# Side-chain substitutions in a minibinder against a Lysinibacillus acyl carrier protein

The binder covered a largely helical surface of the acyl carrier protein from Lysinibacillus. Isoleucine and valine side chains and a phenylalanine formed a hydrophobic patch there, bordered by loops, aspartates and an arginine. The binder, an 85-residue minibinder, met this surface with its first, second and fifth helices.

Target sequence: MDNNIYEKILNILQEIRPDINFTSSEGLISNEILDSFDVITIISLIMEEFLIKIDVDDITPEYFDSVTNIVTLVQKNINHG

Starting design: SRYELILYVLFKLFGFSSPDEAAEQIEKILEDEGFYDVAERLSGLDSPEEIKRYLEEVLEERGDELDPNLRRKLEIMVEYLEAEQ

In silico complex, binder last:
Amino acid sequence: MDNNIYEKILNILQEIRPDINFTSSEGLISNEILDSFDVITIISLIMEEFLIKIDVDDITPEYFDSVTNIVTLVQKNINHG
Amino acid sequence: SRYELILYVLFKLFGFSSPDEAAEQIEKILEDEGFYDVAERLSGLDSPEEIKRYLEEVLEERGDELDPNLRRKLEIMVEYLEAEQ
């Protein structure tokens, strides 16, 4: 389960920013690697891919600062929705 | 809603203060992708309506030159500006 979620999220990220090696990147938000439009797109694609809704209150710098944290957010929302 | 998501990310998560700051980020993205002429024209526009209209023109007339992710970012900006009306 988690490996499938991880791979799907990685594919989404690599599709929108093929210039970034997400397997070795940290600080996606805190180091300004992703821009605001990147984040909007990522959230939209995640909701479509996993058929979930993400509450704006859960959209935090901490959740989007690493691939691992994005996976955690997605897993939380799959279980609730 | 999609508009609610756009607003939250721009103003709450990224801390923008105005549509001008969002437009400035679009300008930088366009420059990074090599669309210097578009970025220069965009920088000279002062109103949300002028900016929206110009970006719609770029999407319609030069859409085939835009990679899918750049096209998507311009569409998000247009969506944002449309709701600002």

All structures and outcomes were computed rather than measured, with changes in binding judged by how a structure prediction model scored each variant's interface.

## Round 1

Changing lysine 73 to serine, in the binder's fifth helix, gave a score far below the starting design. Lys73 had formed salt bridges with target Asp35 and Asp38 and lain against Phe37, despite the like charge of nearby Arg17. The variant could not be placed reliably, probably because serine is too short and lacks the charge to pair with the aspartates.

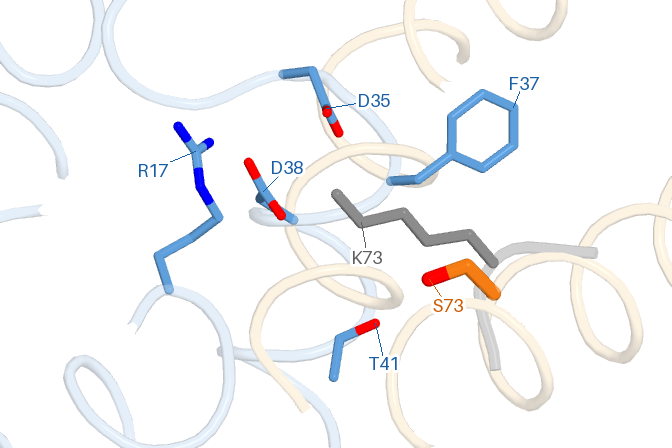
Lysine 73 to serine, overlaid on the earlier pose near target Asp35, Phe37 and Asp38, with the old side chain gray, the new one orange and target residues blue. Only one of the repeated predictions is pictured each time, with dashes for its possible hydrogen bonds; the text goes by what most predictions agree on, which may be fewer bonds.

## Round 2

With leucine 13 to valine, in the first helix, the design scored level with the start. Leu13 had touched target Thr60 and Pro61, whereas Val13 met Ile29, Ile59 and Thr60. Binder Tyr8 lost its hydrogen bonds to the target backbone, a loss the new packing may have offset. Leucine was retained.

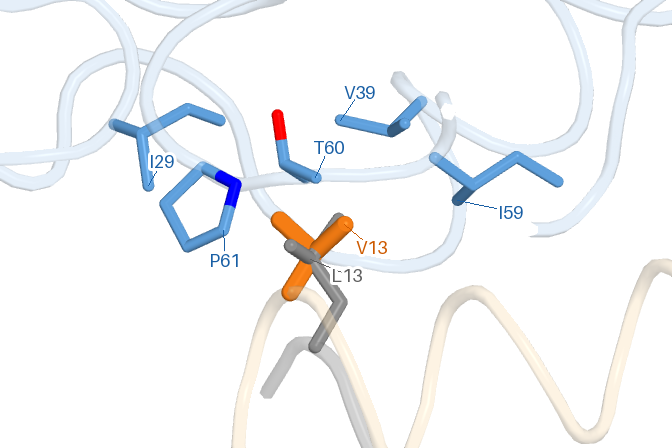
Leucine 13 to valine, with target Ile29, Ile59, Thr60 and Pro61.

## Round 3

Glutamate 21 to aspartate and alanine 22 to valine together scored above the start, giving a new best design so far. Both lay in the second helix, where position 21 made no lasting target contact and position 22 only grazed target Phe37, before and after. Binder Phe14 gained contact with target Ile29 and Leu34, while binder Gln25 lost its hydrogen bond to the Ser36 side chain. Any benefit seemed indirect and could not be assigned to either substitution.

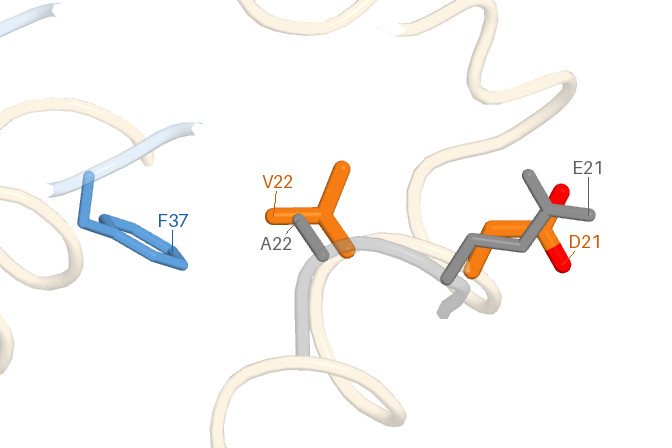
Glutamate 21 to aspartate and alanine 22 to valine, with target Phe37.

## Round 4

Phenylalanine 14 to histidine, with asparagine 69 to glutamate, scored far below the best design so far. Binder Phe14 had covered target Ile29, Leu34, Asp35, Ser36 and Val39, and Asn69 had hydrogen-bonded to the target's Ile16 backbone. No dependable complex emerged. Either a more polar ring or the loss of the amide donor could have been responsible.

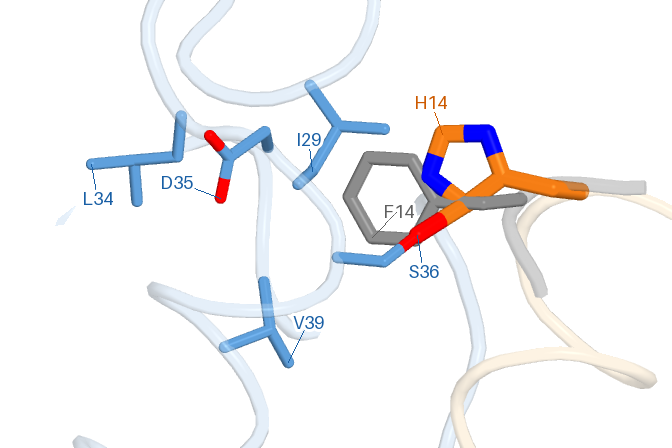
Phenylalanine 14 to histidine, with target Ile29, Leu34 and Val39.

## Round 5

The pairing of glutamine 25 to arginine and lysine 73 to valine also fell far below the best design so far. Both original residues had rested against target Phe37, and the variant's position was uncertain. Valine cannot form salt bridges with target Asp35 and Asp38, a likely cost given round 1, although Arg25 may have contributed.

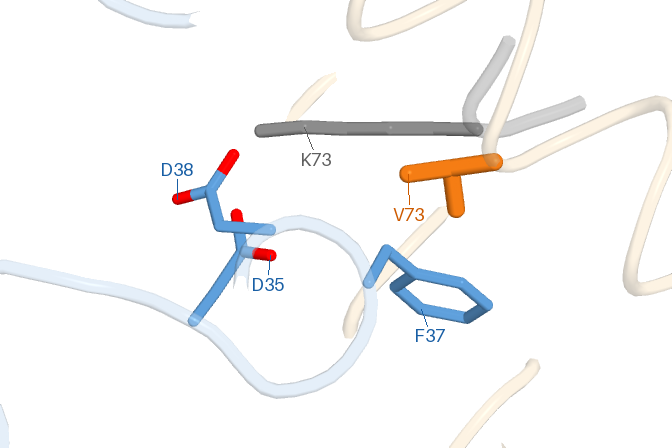
Lysine 73 to valine, overlaid on the earlier pose near target Asp35, Phe37 and Asp38.

## Round 6

Isoleucine 6 to methionine and lysine 73 to arginine produced a score far below the best design so far. Binder Ile6 had sat against target Ile40 from the first helix. Although arginine preserved the positive charge facing the target aspartates, the model settled on no clear arrangement. Altered shape at either position could account for this.

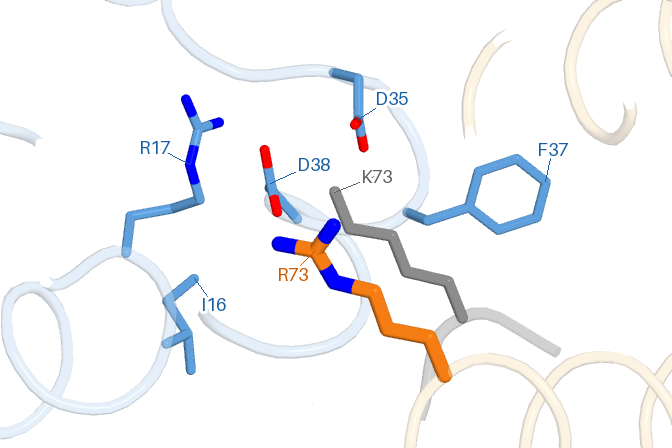
Lysine 73 to arginine, overlaid on the earlier pose near target Arg17, Asp35 and Asp38.

## Round 7

Tyrosine 8 to histidine, in the first helix, scored above the best design so far and was carried forward. Like tyrosine, His8 lay against target Val56 and Ile59 and hydrogen-bonded to their backbone. The smaller ring may have fitted this edge more comfortably, but the unchanged contacts did not explain the gain.

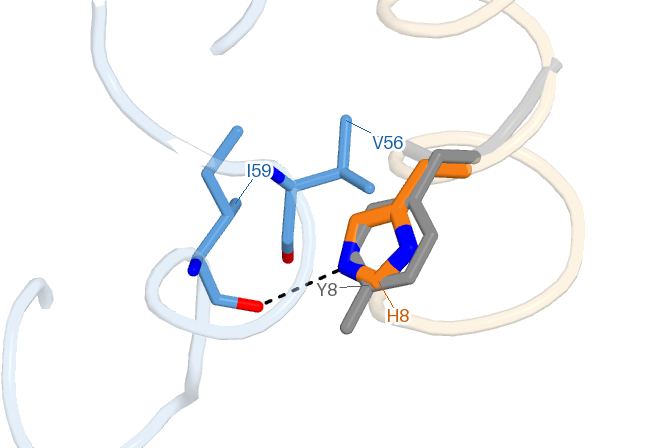
Tyrosine 8 to histidine, with target Val56 and Ile59.

## Round 8

A variant carrying valine 22 to tryptophan and lysine 73 to serine scored far below the best design so far. Binder Val22 had only skimmed target Phe37, while Lys73 had paired with Asp35 and Asp38. The binder was not placed convincingly. Ser73 alone had done the same in round 1, so little could be inferred about tryptophan.

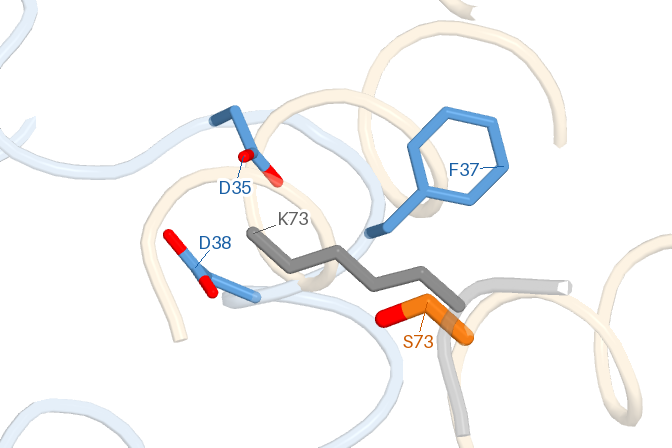
Lysine 73 to serine, overlaid on the earlier pose near target Asp35, Phe37 and Asp38.

## Round 9

On its own, valine 9 to glutamine took the score far below the best design so far. Val9, in the first helix, had nestled against target Ser36, Val39 and Ile40, and the variant had no reliable placement. A longer, polar side chain probably suited this mostly hydrophobic spot poorly.

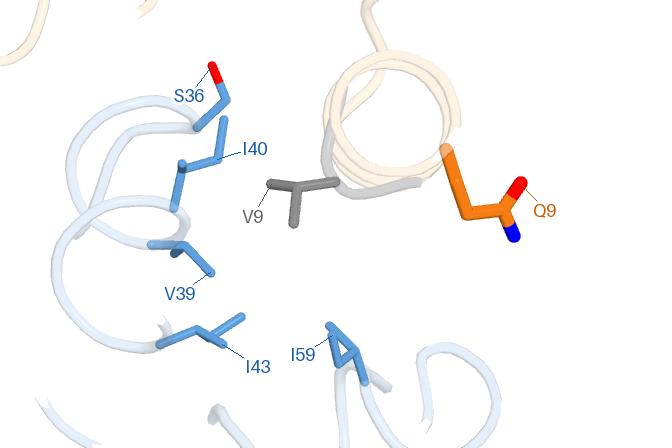
Valine 9 to glutamine, overlaid on the earlier pose near target Ser36, Val39 and Ile40.

## Round 10

Arginine 2 to valine plus phenylalanine 14 to serine scored far below the best design so far. Valine could not replace the hydrogen bond from binder Arg2 to target Ser44, and serine could not cover the area that Phe14 had spanned between target Ile29 and Val39. The modelled complex was uncertain, and the two effects were inseparable.

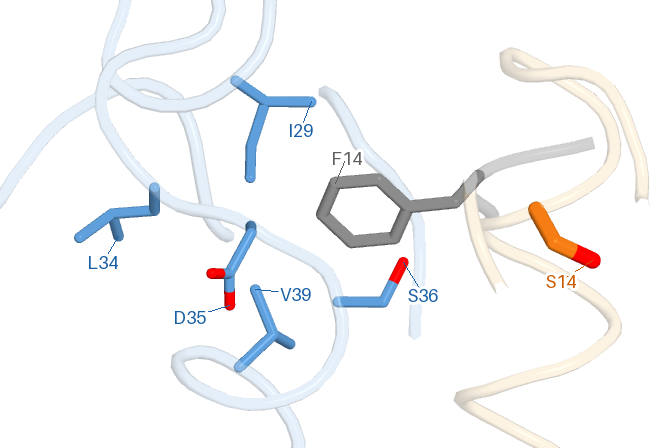
Phenylalanine 14 to serine, with target Ile29, Leu34 and Val39.

## Round 11

When isoleucine 6 to tyrosine was combined with asparagine 69 to isoleucine, the result scored below the best design so far. Tyr6 still met target Ile40. Ile69 touched target Glu15 and Ile16 but could not hydrogen-bond to the Ile16 backbone. Binder Arg2 also lost its bond to target Ser44, and binder Arg72 its salt bridge to Glu15. These polar losses may have outweighed added packing elsewhere.

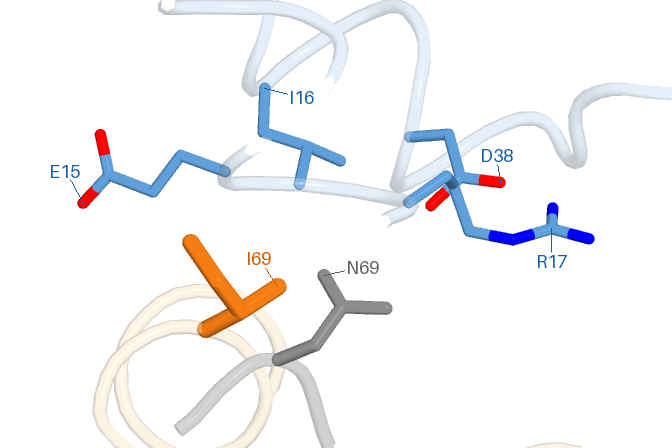
Asparagine 69 to isoleucine, with target Glu15 and Ile16.

## Round 12

Leucine 5 to tryptophan, in the first helix, scored below the best design so far. Leu5 had touched target Ile43, and Trp5 extended this to Ile40, Ser44 and Met47, while binder Leu13 lost contact with target Ile59. Wider coverage thus brought no predicted benefit, perhaps because the rigid ring was too bulky here.

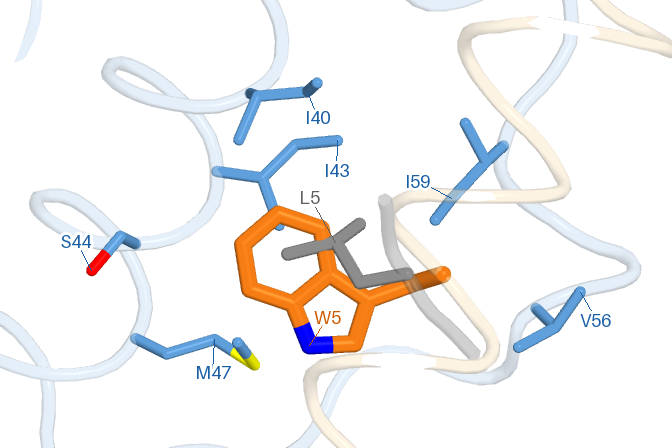
Leucine 5 to tryptophan, with target Ile40, Ile43, Ser44 and Met47.

## Round 13

The single substitution of isoleucine 6 to alanine scored far below the best design so far. Alanine hardly reached target Ile40, and the first helix also lost the contacts of Arg2, Glu4 and Leu13 with target Ser44, Val56 and Ile59, respectively. Ile6 appeared to help seat that helix.

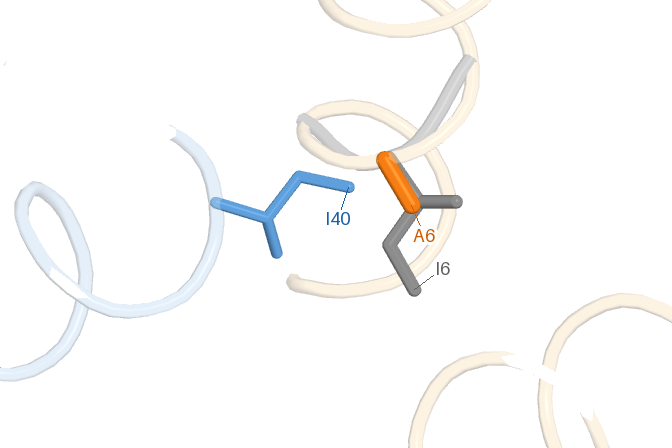
Isoleucine 6 to alanine, with target Ile40.

## Round 14

After methionine 77 to glutamine, in the fifth helix, the score lay far below the best design so far. Met77 had pressed against target Phe37, which Gln77 merely brushed. The side chains are similar in length, suggesting that the aromatic ring favored a nonpolar partner.

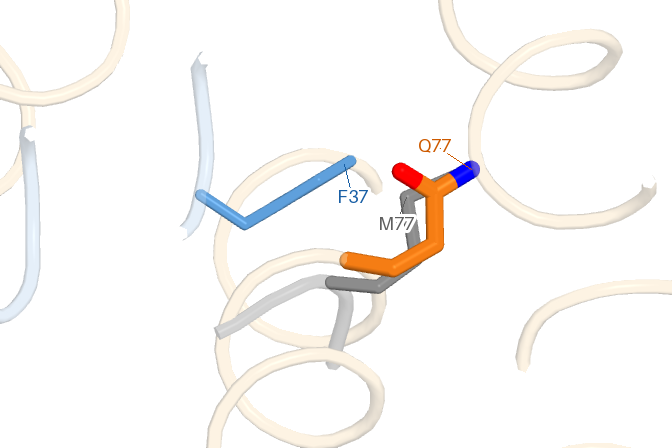
Methionine 77 to glutamine, with target Phe37.

## Round 15

Arginine 72 to lysine with lysine 73 to arginine scored far below the best design so far. Position 72 lost its salt bridge to target Glu15 and only grazed Thr41. Arg73 kept the bridges to target Asp35 and Asp38 and the contact with Phe37, but lay close to the positive Arg17. As in round 6, preserving charge was not enough, although arginine was never tested alone.

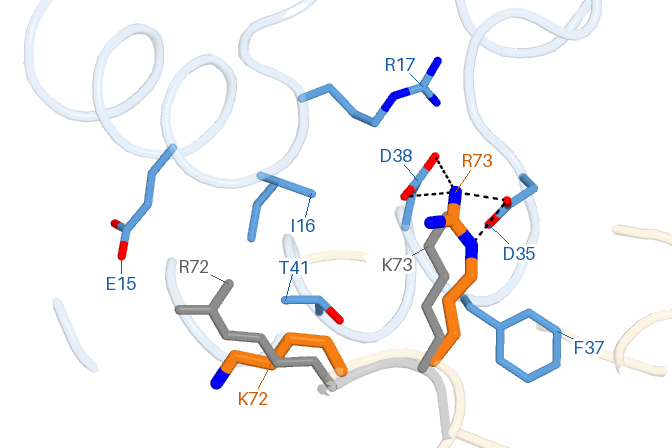
Arginine 72 to lysine and lysine 73 to arginine, with target Glu15, Arg17, Asp35 and Asp38.

## Round 16

Leucine 5 to methionine scored neither above nor below the best design so far and was not adopted. Met5 kept contact with target Ile43 and added Ile40. Binder Leu13 lost target Ile59, as in round 12, so that loss alone was unlikely to explain tryptophan's result. A flexible chain seemed easier to accommodate than the large ring.

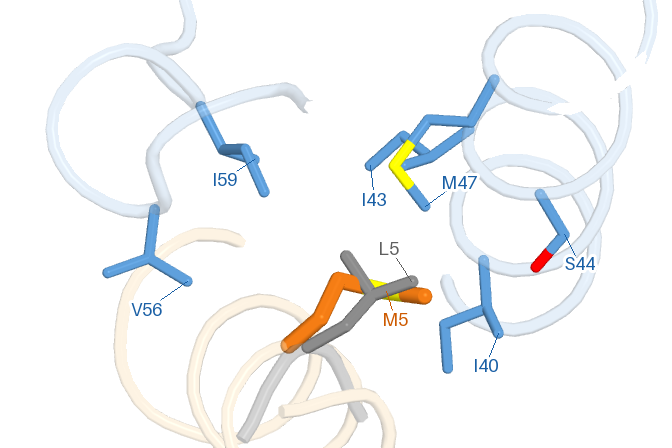
Leucine 5 to methionine, with target Ile40 and Ile43.

## Round 17

Leucine 10 to phenylalanine and isoleucine 26 to leucine scored above the best design so far, and both were kept. In the first helix, Leu10 had met only target Ile40, whereas Phe10 also reached Ser36 and Phe37. Leu26, in the second helix, preserved the contact with Phe37. Binder Gln25 left that ring and hydrogen-bonded to target Ser36, while binder Arg72 lost its bridge to Glu15. Fuller packing around Phe37 plausibly helped, but neither substitution was isolated.

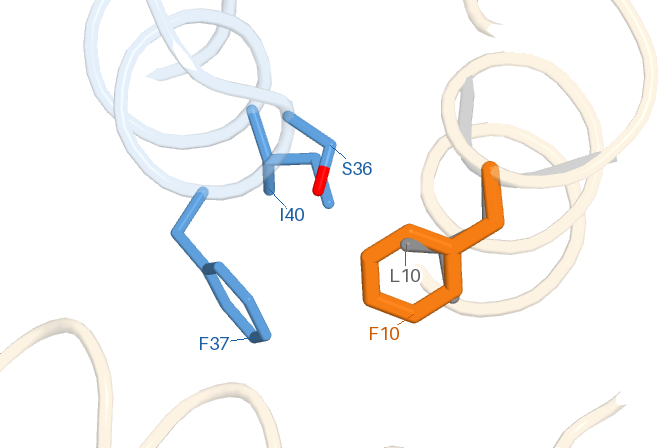
Leucine 10 to phenylalanine, with target Ser36, Phe37 and Ile40.

## Round 18

Together, asparagine 69 to alanine and methionine 77 to serine scored below the best design so far. Ala69 lost both the hydrogen bond and the packing with target Ile16, and Ser77 scarcely met Phe37. Binder Gln25 returned to Phe37, perhaps softening a drop to which either shortened side chain could have contributed.

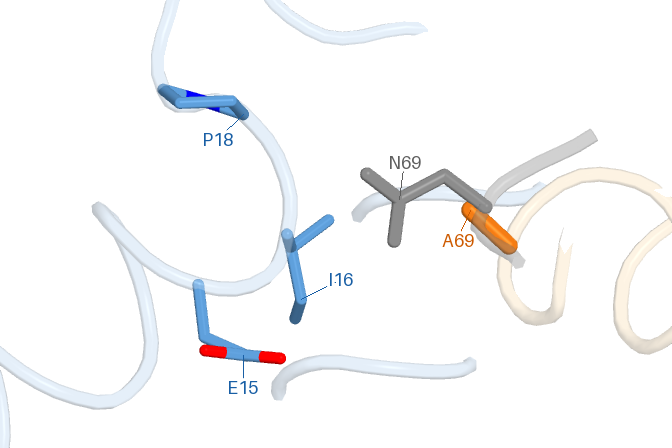
Asparagine 69 to alanine, with target Glu15, Ile16 and Pro18.

## Round 19

Valine 9 to glutamine with phenylalanine 14 to tryptophan scored far below the best design so far. The binder shifted: Gln9 left target Ser36, Val39 and Ile40, and Trp14 traded Leu34 and Asp35 for Ile59, Thr60 and Pro61. Binder Arg2, Leu5 and Ile6 lost their partners. Glutamine alone had been damaging in round 9, leaving tryptophan's role unclear.

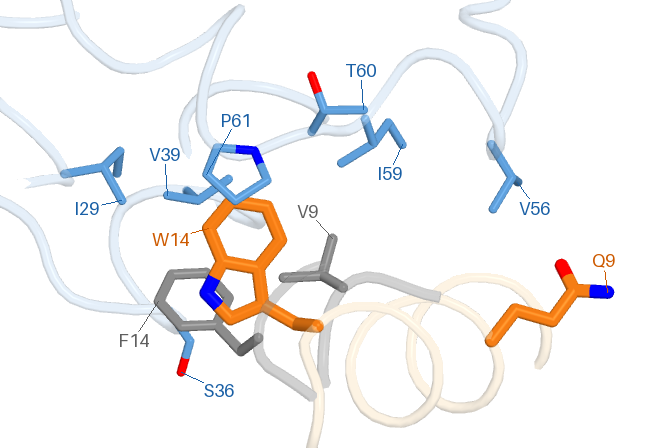
Valine 9 to glutamine and phenylalanine 14 to tryptophan, with the old binder overlaid on the new pose near target Ser36, Val39, Ile59 and Pro61.

## The final design and the target's preferences

The best design overall came from round 17. It carried His8, Phe10, Asp21, Val22 and Leu26, scored far above the start and had a confidently predicted interface.

Final design: SRYELILHVFFKLFGFSSPDDVAEQLEKILEDEGFYDVAERLSGLDSPEEIKRYLEEVLEERGDELDPNLRRKLEIMVEYLEAEQ

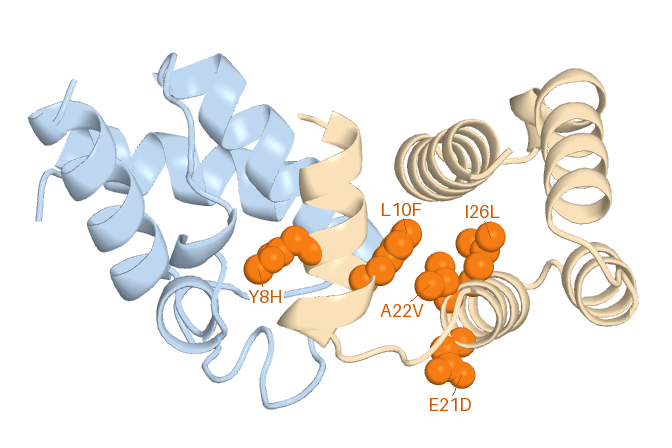
The final complex, with the target pale blue, the binder pale orange and side chains that differ from the start as orange spheres.

The predictions favored hydrophobic cover for target Phe37, Val39 and Ile40, supplied by binder Ile6, Val9, Phe10, Leu26, Ile76 and Met77. Single substitutions supported positions 6, 9 and 77 most directly. Binder Phe14 extended this cover toward target Leu34, although it was only ever changed in pairs. Binder position 5 accepted leucine or methionine, and position 13 leucine or valine.

Around this patch, the predictions favored lysine at binder position 73, facing target Asp35 and Asp38, and histidine over tyrosine at position 8, beside the backbone of Val56 and Ile59. Binder Arg2, Gln25 and Asn69 supplied further hydrogen bonds whose separate value was untested. The changes to avoid, by these predictions, were replacing Lys73, shrinking Ile6, placing polar side chains at positions 9 or 77, and adding a bulky ring at position 5.